The target was Regulator of RpoS from Flavobacterium: MKFNNVFVVDDDKIHHFIIRKLLESNDIAIEPVFFENGLDAINDLKEKINNGDILPDLILLDINMPVLDGWQFLEEYIGLRIKTTQQIVIHIISSSDSRIDIERAESYKDIVGNYFVKPMTSDAIKSIFLS

The starting binder was a nanobody (VHH): EVQLLESGGGEVQPGGSLRLSCAASGFTFSSNEMHWYRQAPGKQREWVSTIDTGGDTDYASSVKGRFTISRDNAKNTLYLQMSSLRAEDTAVYYCAKYDIDRVTGEVIWYWGQGTLVTVKP

A model of the two together, with the target as the first chain:
């Protein structure tokens, strides 16, 4: 198993359900921690770093979210990652196929792995978890 | 296989000009949007300019009015004409394109090796 501790940060509860079903149907025995906004996710990371707890090794990050969006999450994370030696893979999962968003995401290549355009598919899950 | 090969970098005085080229092969050049990115020492790679298949162009605010992107589809070549160069333009310049995988939705970027532009202080 390539990843053990997974965050899914996405305000869309239907997408949470879809990811859970896709993991199940592909026999991937991982239960992600789901967050409905970037603020709750970033605060959880801050707590884990402060307490020396184990961090997620994968974050699937939506961009368009209330309270703290995915771009703001990435900016906050840049400040946090210097405080830990643990590596976190971050993939963007977004409904946007716009050139502007895709170009902007590439400017975060030091911390963002890949950009996947929704809908999340079984082949995308396989690419992320089983490759 | 997709190949992108940049050339035309070098040293230049402030206010000077350079023309970068990118020779493309391994894909249908005329059917693809093409991009320039740059990476200054110690900084993240940043978007510079894009030209679409119809020839429409877009630019980062830091270079608008000074840089001109163009393409020659008959020669499979992308260009960046840089003028009024400043010290902050010093960077490795990359030719790039992306595809969106039809099965997975994954954005896949292809990069050249880069060409160094140095603007003397």
């Amino acid at each position: 198993m390539k990843f053990n501790n997974v965050f899914v940060v996405d305000d869309d509860k239907i997408h949470h359900f879809i990811i859970r079903k896709l993991l199940e149907s592909n026999d991937i025995a991982i239960e992600p921690v789901f967050f409905e906004n970037g603020l709750d996710a970033i605060n959880d990371l801050k707590e884990k770093i402060n307490n020396g707890d184990i961090l997620p090794d994968l974050i699937l990050l939506d961009i368009n979210m209330p309270v703290l969006d995915g771009w703001q999450f990435l900016e906050e994370y840049i400040g946090l990652r210097i405080k830990t030696t643990q590596q976190i893979v971050i993939h963007i999962i977004s409904s946007s196929d716009s050139r502007i968003d895709i170009e902007r995401a590439e400017s975060y290549k030091d911390i963002v792995g890949n950009y996947f355009v929704k809908p999340m598919t079984s082949d995308a899950i396989k690419s992320i978890f089983l490759s | 296989e997709v190949q992108l090969l940049e050339s035309g970098g070098g040293e230049v005085q402030p206010g000077g000009s350079l023309r970068l080229s990118c020779a493309a092969s391994g894909f249908t050049f005329s059917s693809n949007e093409m991009h320039w990115y740059r990476q200054a020492p110690g900084k993240q790679r940043e978007w510079v300019s894009t030209i679409d298949t119809g020839g429409d162009t877009d630019y980062a605010s830091s270079v608008k009015g000074r840089f001109t992107i163009s393409r020659d589809n008959a020669k499979n070549t992308l260009y960046l004409q840089m003028s009024s160069l400043r010290a902050e333009d010093t960077a490795v310049y990359y030719c790039a394109k992306y595809d969106i995988d039809r099965v997975t939705g994954e954005v896949i970027w292809y990069w050249g090796q880069g060409t160094l532009v140095t603007v003397k202080p």

The site centred on a target strand, Asn114 to Val117, flanked by a helix bearing Arg99, Ile102, Glu103 and Glu106 and by a patch comprising Thr121, Asp123 and Ala124. The binder's third complementarity-determining region (CDR3) lay along the strand, while CDR1, CDR2 and framework residues faced the helix. Residues are numbered sequentially along each chain, not by an antibody convention.

All structures and binding effects described here were predicted by computation, not measured. Each mutant was compared with its parent, the best design at that point.

## Mutant 1: positions 104 and 105

With Thr104→Leu and Gly105→Asp, the binder was predicted to bind far less readily, and no reliable pose emerged. In the parent's CDR3, Thr104 rested against target Asp123 and Ala124, and Gly105 shared a backbone hydrogen bond with target Val117. Added bulk or charge may have disturbed this close approach.

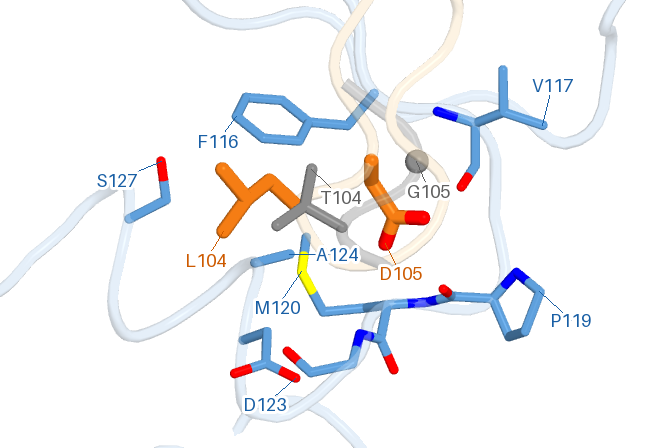
Thr104→Leu and Gly105→Asp laid onto the parent's pose near target Val117, Asp123 and Ala124, with old side chains gray, new ones orange and target residues blue. Throughout, dashed lines are the polar contacts of just the one model drawn; the text goes by what most predictions agree on, which may be fewer bonds.

## Mutant 2: positions 33, 100 and 105

When Glu33→Thr, Ile100→Pro and Gly105→Tyr were introduced, predicted binding declined sharply. Binder Glu33, in CDR1, had only grazed target Arg99, whereas Ile100 and Gly105 both engaged target Val117. The mutant could not be placed with confidence. Proline restricts the backbone and tyrosine needs far more room than glycine, so either could have distorted CDR3.

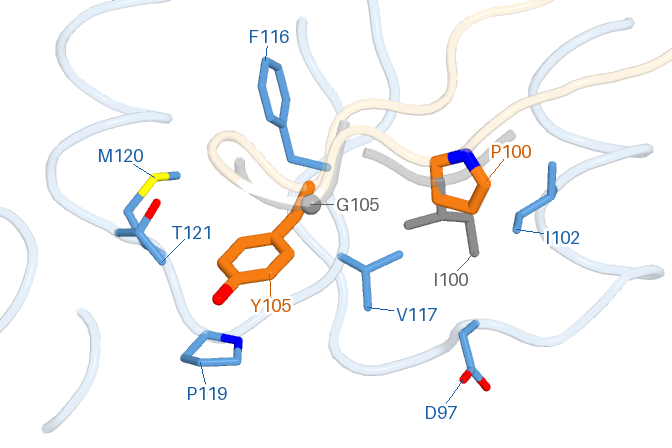
Ile100→Pro and Gly105→Tyr laid onto the parent's pose near target Ile102, Phe116 and Val117.

## Mutant 3: positions 98, 107 and 109

The Tyr98→Ala, Val107→Leu and Trp109→Asn mutant showed much poorer predicted binding and had no dependable pose. All three original CDR3 residues had gathered around target Ile102, and Trp109 also hydrogen-bonded to target Glu106. Removing two aromatic rings probably stripped much of the cover from this hydrophobic patch.

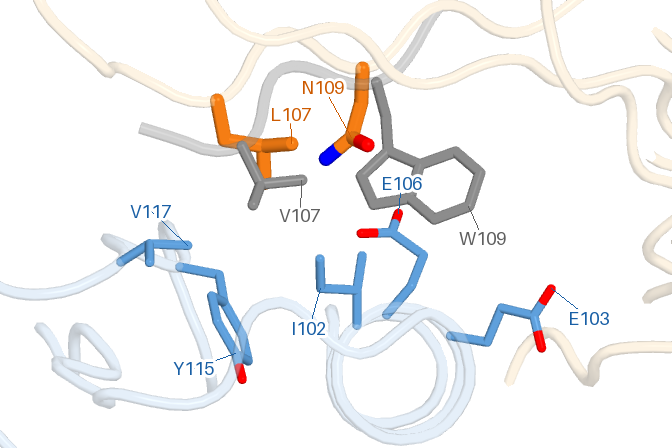
Val107→Leu and Trp109→Asn laid onto the parent's pose near target Ile102, Glu106 and Tyr115.

## Mutant 4: positions 98, 105 and 106

Carrying Tyr98→Glu, Gly105→Glu and Glu106→Arg, the binder was expected to bind far less readily, and its placement was uncertain. The binder's Glu106 had lain against target Asn114 and Phe116, hydrogen-bonding to the former. Besides reversing that charge, the swaps put carboxylates at positions facing target Ile102 and Val117, where shedding water would presumably be costly.

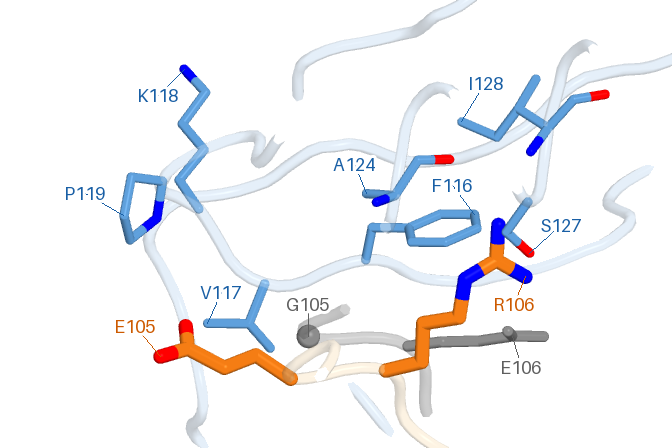
Gly105→Glu and Glu106→Arg laid onto the parent's pose near target Phe116 and Val117.

## Mutant 5: positions 35 and 106

When His35→Tyr and Glu106→Leu entered the parent, predicted binding improved, and both swaps were carried forward. Binder Leu106 gave up the hydrogen bond to target Asn114 but still lay against Asn114 and Phe116. In CDR1, Tyr35 touched target Glu103, without histidine's hydrogen bond to it or contact with target Arg99. Binder Trp47 also stopped packing against Glu103.

Leucine plausibly suited the phenylalanine ring better than a carboxylate had, although either swap could have supplied the gain.

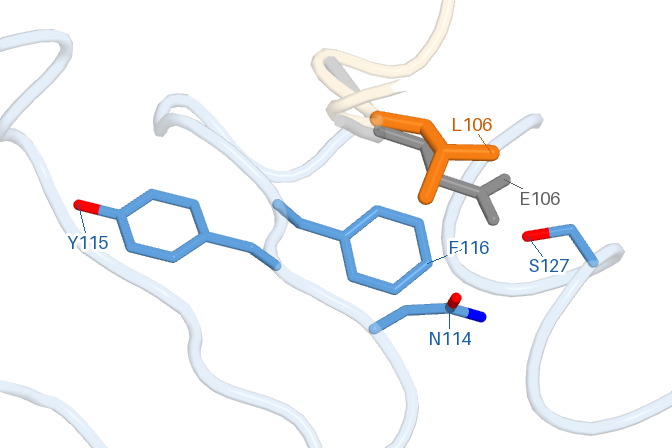
Glu106→Leu beside target Asn114, Tyr115 and Phe116.

## Mutant 6: positions 35, 104 and 106

The Tyr35→His, Thr104→Ile and Leu106→Arg mutant showed poorer computed binding. Binder His35 recovered its earlier contacts, and Ile104 and Arg106 kept their predecessors' neighbours. Gains elsewhere included a salt bridge from binder Asp58 to target Arg99, so the contacts did not explain the decline. Returning a charge beside target Phe116 was one possible cost.

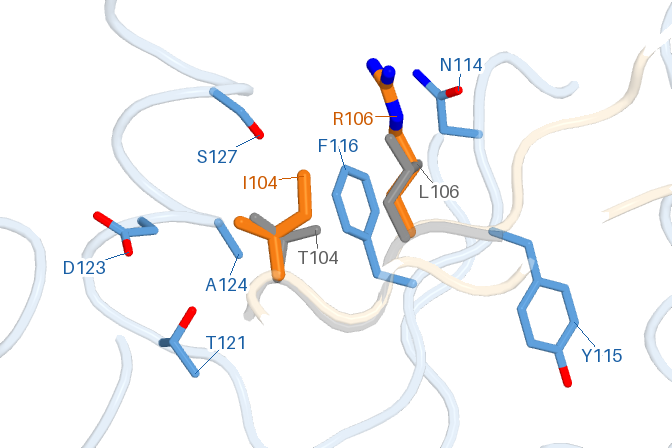
Thr104→Ile and Leu106→Arg beside target Asn114, Phe116, Asp123 and Ala124.

## Mutant 7: positions 35 and 105

With Tyr35→Ile and Gly105→His, the binder was modelled as binding far less readily, with no trustworthy pose. Isoleucine offered no polar group to target Glu103, which Tyr35 had touched. Histidine added a ring where the binder's backbone had met target Val117, possibly crowding that pairing.

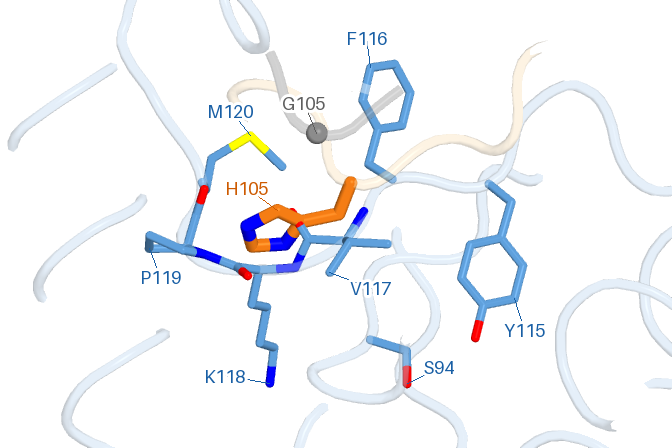
Gly105→His laid onto the parent's pose near target Phe116, Val117 and Pro119.

## Mutant 8: positions 35 and 106

When Tyr35→His and Leu106→Pro were introduced, predicted binding fell steeply and the pose became uncertain. This mutant differed from the starting design only at binder position 106, which implicated the proline. Leucine had covered target Asn114 and Phe116 from between two binder residues that hydrogen-bonded to the target backbone, and proline's ring probably disturbed that strand-like geometry.

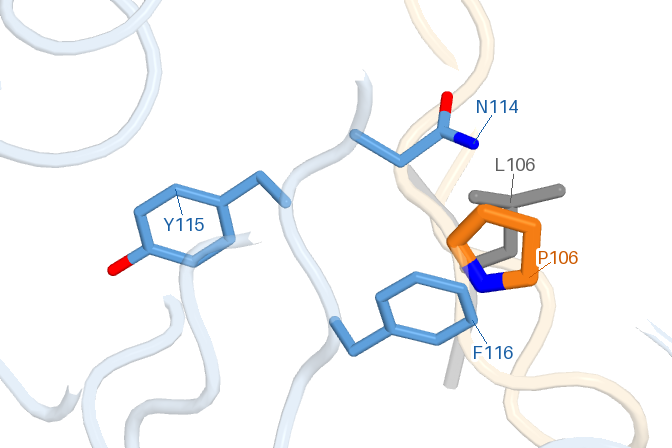
Leu106→Pro with target Asn114, Tyr115 and Phe116.

## Mutant 9: positions 33 and 98

The Glu33→Ala and Tyr98→Lys mutant showed much poorer predicted binding and could not be positioned reliably. In the parent, Glu33 leaned on target Arg99 and Tyr98 on target Ile102. The swaps removed a negative charge near the arginine and replaced an aromatic ring with a flexible cation, probably a poor partner for isoleucine.

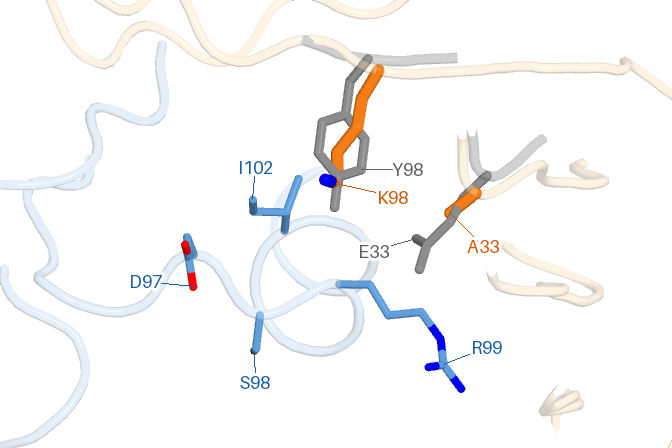
Glu33→Ala and Tyr98→Lys with target Arg99 and Ile102.

## Mutant 10: positions 105 and 109

Given Gly105→Ser and Trp109→Leu, the binder was predicted to bind far less readily, and no convincing pose was found. Leucine could reproduce neither tryptophan's broad face against target Ile102 nor its hydrogen bond to target Glu106. Serine, though small, may also have restricted the binder's backbone opposite target Val117.

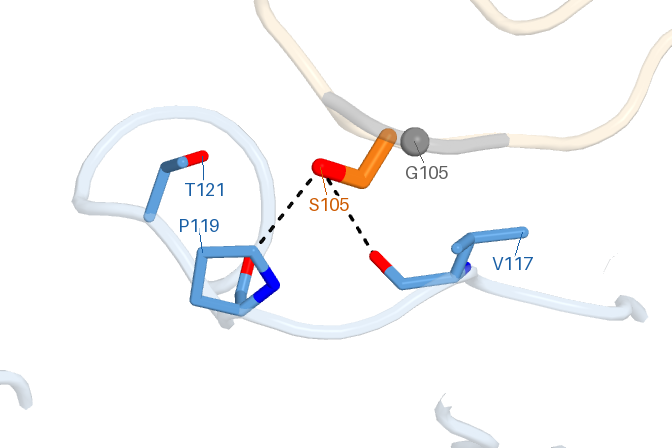
Gly105→Ser with target Val117, Pro119 and Thr121.

## Mutant 11: positions 35, 100 and 105

When Tyr35→Gln, Ile100→Phe and Gly105→Thr were introduced, computed binding declined severely, leaving no secure pose. Glutamine removed the ring beside target Glu103, while the other swaps enlarged both binder residues that met target Val117. Crowding there was plausible, but the three effects could not be separated.

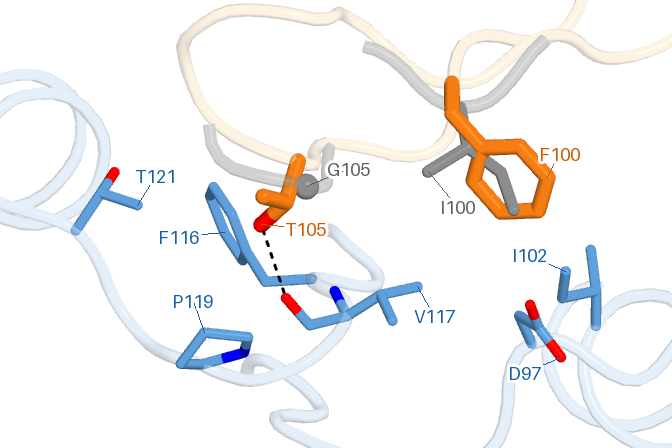
Ile100→Phe and Gly105→Thr with target Ile102, Phe116 and Val117.

## Mutant 12: positions 33, 103 and 104

The Glu33→Trp, Val103→Tyr and Thr104→Lys mutant showed essentially unchanged predicted binding, and the parent was retained. Binder Trp33 still touched target Arg99. Tyr103 preserved the backbone hydrogen bond to target Thr121 but lost contact with Asp123, while Lys104 reached target Ser127 as well as Asp123 and Ala124. Binder Thr50 lost its contacts with target Arg99 and Glu103. The swapped positions seemed to tolerate large side chains, though gains and losses may have cancelled.

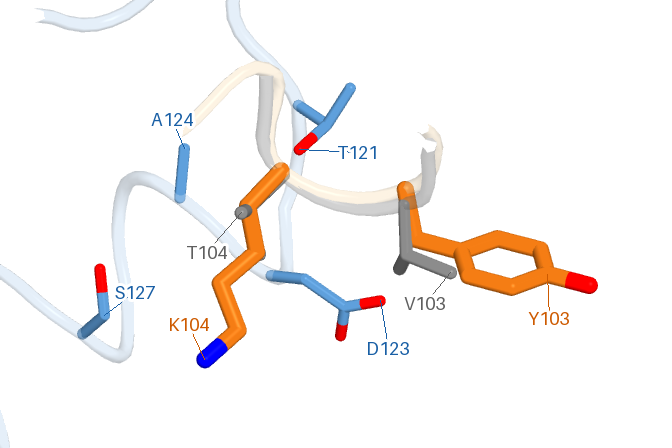
Val103→Tyr and Thr104→Lys beside target Thr121, Asp123, Ala124 and Ser127.

## Mutant 13: positions 58 and 105

With Asp58→Glu and Gly105→Gln, the binder was expected to bind less readily. Either acid at position 58, in CDR2, merely brushed target Arg99. Gln105 kept the backbone hydrogen bond to target Val117 and also packed against that residue, but binder Thr104 lost contact with target Ala124. A side chain could therefore fit at position 105, perhaps at the price of shifting the neighbouring loop.

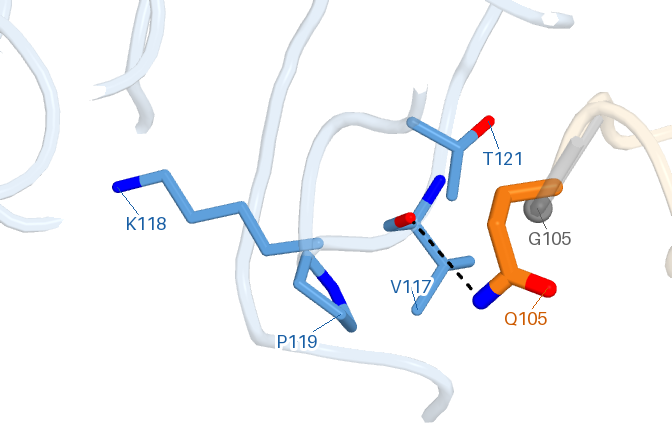
Gly105→Gln beside target Val117, Lys118, Pro119 and Thr121.

## Mutant 14: positions 33, 102 and 103

When Glu33→Ala, Arg102→Ser and Val103→Ile were introduced, predicted binding improved greatly, and this mutant became the parent. Binder Ala33 scarcely reached target Arg99, and binder position 102 had no persistent target contact before or after. Ile103 kept valine's backbone hydrogen bond to target Thr121 and its contact with Asp123.

Elsewhere, binder Ile100 gained contact with target Ile102, and binder Arg45 no longer lay near the like-charged target Lys109, although binder Thr50 lost its hydrogen bond to target Glu103. The binder may have settled more favourably, but these modest changes did not fully explain so large a gain. The presence of Ala33 here also suggested that Tyr98→Lys had been the main liability in mutant 9.

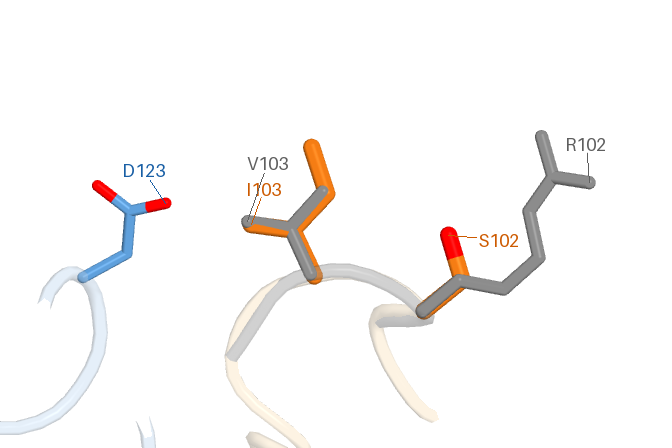
Arg102→Ser and Val103→Ile with target Asp123.

## Mutant 15: positions 35 and 103

The Tyr35→His and Ile103→Pro mutant showed poorer modelled binding. In this parent, Tyr35 touched target Arg99 and Glu103 and hydrogen-bonded to the latter, and histidine did the same. Binder Pro103 likewise kept the contacts with target Thr121 and Asp123. Binder Thr50 regained its hydrogen bond, but Ile100 parted from target Ile102, hinting that this hydrophobic contact mattered more.

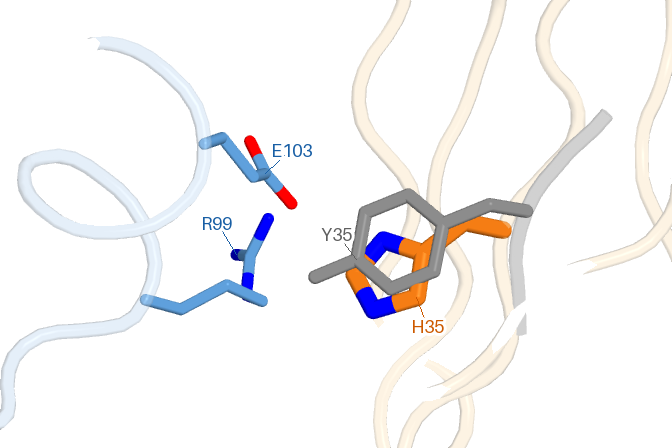
Tyr35→His beside target Arg99 and Glu103.

## Mutant 16: positions 35, 50 and 107

Bearing Tyr35→Val, Thr50→His and Val107→Asn, the binder was predicted to bind far less readily and adopted a different pose. Val35 and His50 now met target Ile82, with His50 also touching Lys83, and Asn107 hydrogen-bonded to target Arg81 and Gln87. The parent's Val107 had nestled against target Ile102 and Tyr115 while pairing with the Tyr115 backbone. A polar amide probably suited that environment poorly, though the other swaps may have contributed.

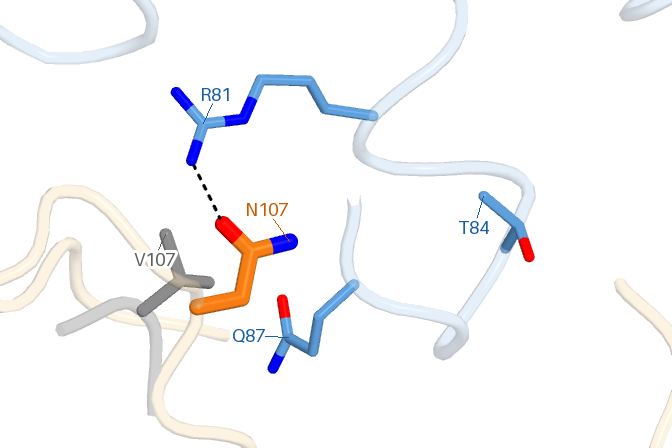
Val107→Asn near target Arg81, Thr84 and Gln87, with the parent laid onto the mutant's pose.

## Mutant 17: positions 35, 98 and 103

When Tyr35→His, Tyr98→Phe and Ile103→Val were introduced, predicted binding declined and the pose changed. Binder positions 35 and 98 left the helix bearing target Arg99: His35 met target Phe17, and Phe98 met target Phe17, Ile18 and Lys21. Binder Val103 made no lasting contact. The two tyrosine hydroxyls may have helped favour the original site, but no single swap could be held responsible.

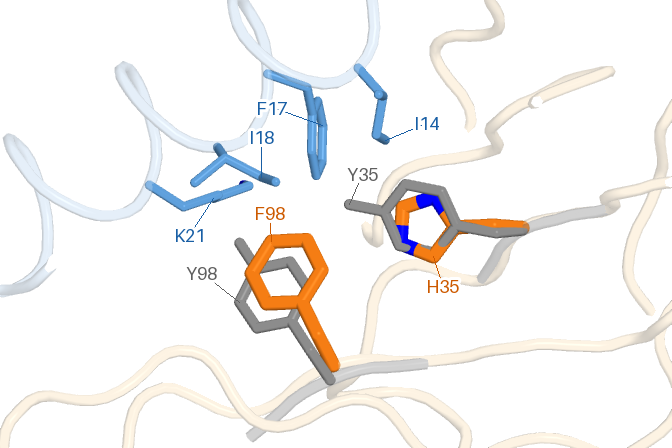
Tyr35→His and Tyr98→Phe near target Phe17, Ile18 and Lys21, with the parent laid onto the mutant's pose.

## The preferred design and its interface

Mutant 14 was the best design, with far better predicted binding than the start. It carried Glu33→Ala, His35→Tyr, Arg102→Ser, Val103→Ile and Glu106→Leu.

Its sequence was: EVQLLESGGGEVQPGGSLRLSCAASGFTFSSNAMYWYRQAPGKQREWVSTIDTGGDTDYASSVKGRFTISRDNAKNTLYLQMSSLRAEDTAVYYCAKYDIDSITGLVIWYWGQGTLVTVKP

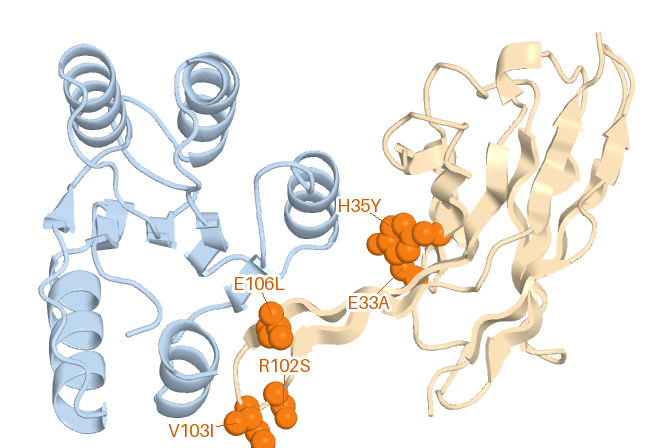
The final complex, with the target pale blue, the binder pale orange and the side chains that differ from the start as orange spheres.

The predictions favoured a CDR3 paired with the target strand, through backbone hydrogen bonds from binder Gly105 and Val107 to target Val117 and Tyr115. They also favoured aromatic or aliphatic side chains around target Ile102, supplied by binder Tyr98, Ile100, Val107 and Trp109. Nonpolar Leu106 over target Phe116 and Tyr35 beside target Arg99 and Glu103 were preferred as a pair. In the final model, binder Tyr37, Trp109 and Trp111 surrounded target Glu106, which formed a salt bridge with binder Arg45.

Binder positions 33, 102, 103 and 104 appeared to offer more latitude, with alanine, serine, isoleucine and threonine, respectively, the best combination examined. Every mutant that replaced the binder's Gly105, Tyr98, Trp109 or Tyr35 was predicted to bind less well, although each carried other swaps too. With that caveat, the predictions favoured keeping those residues, avoiding proline at binder position 106, and keeping charged or small polar side chains out of the cluster around target Ile102.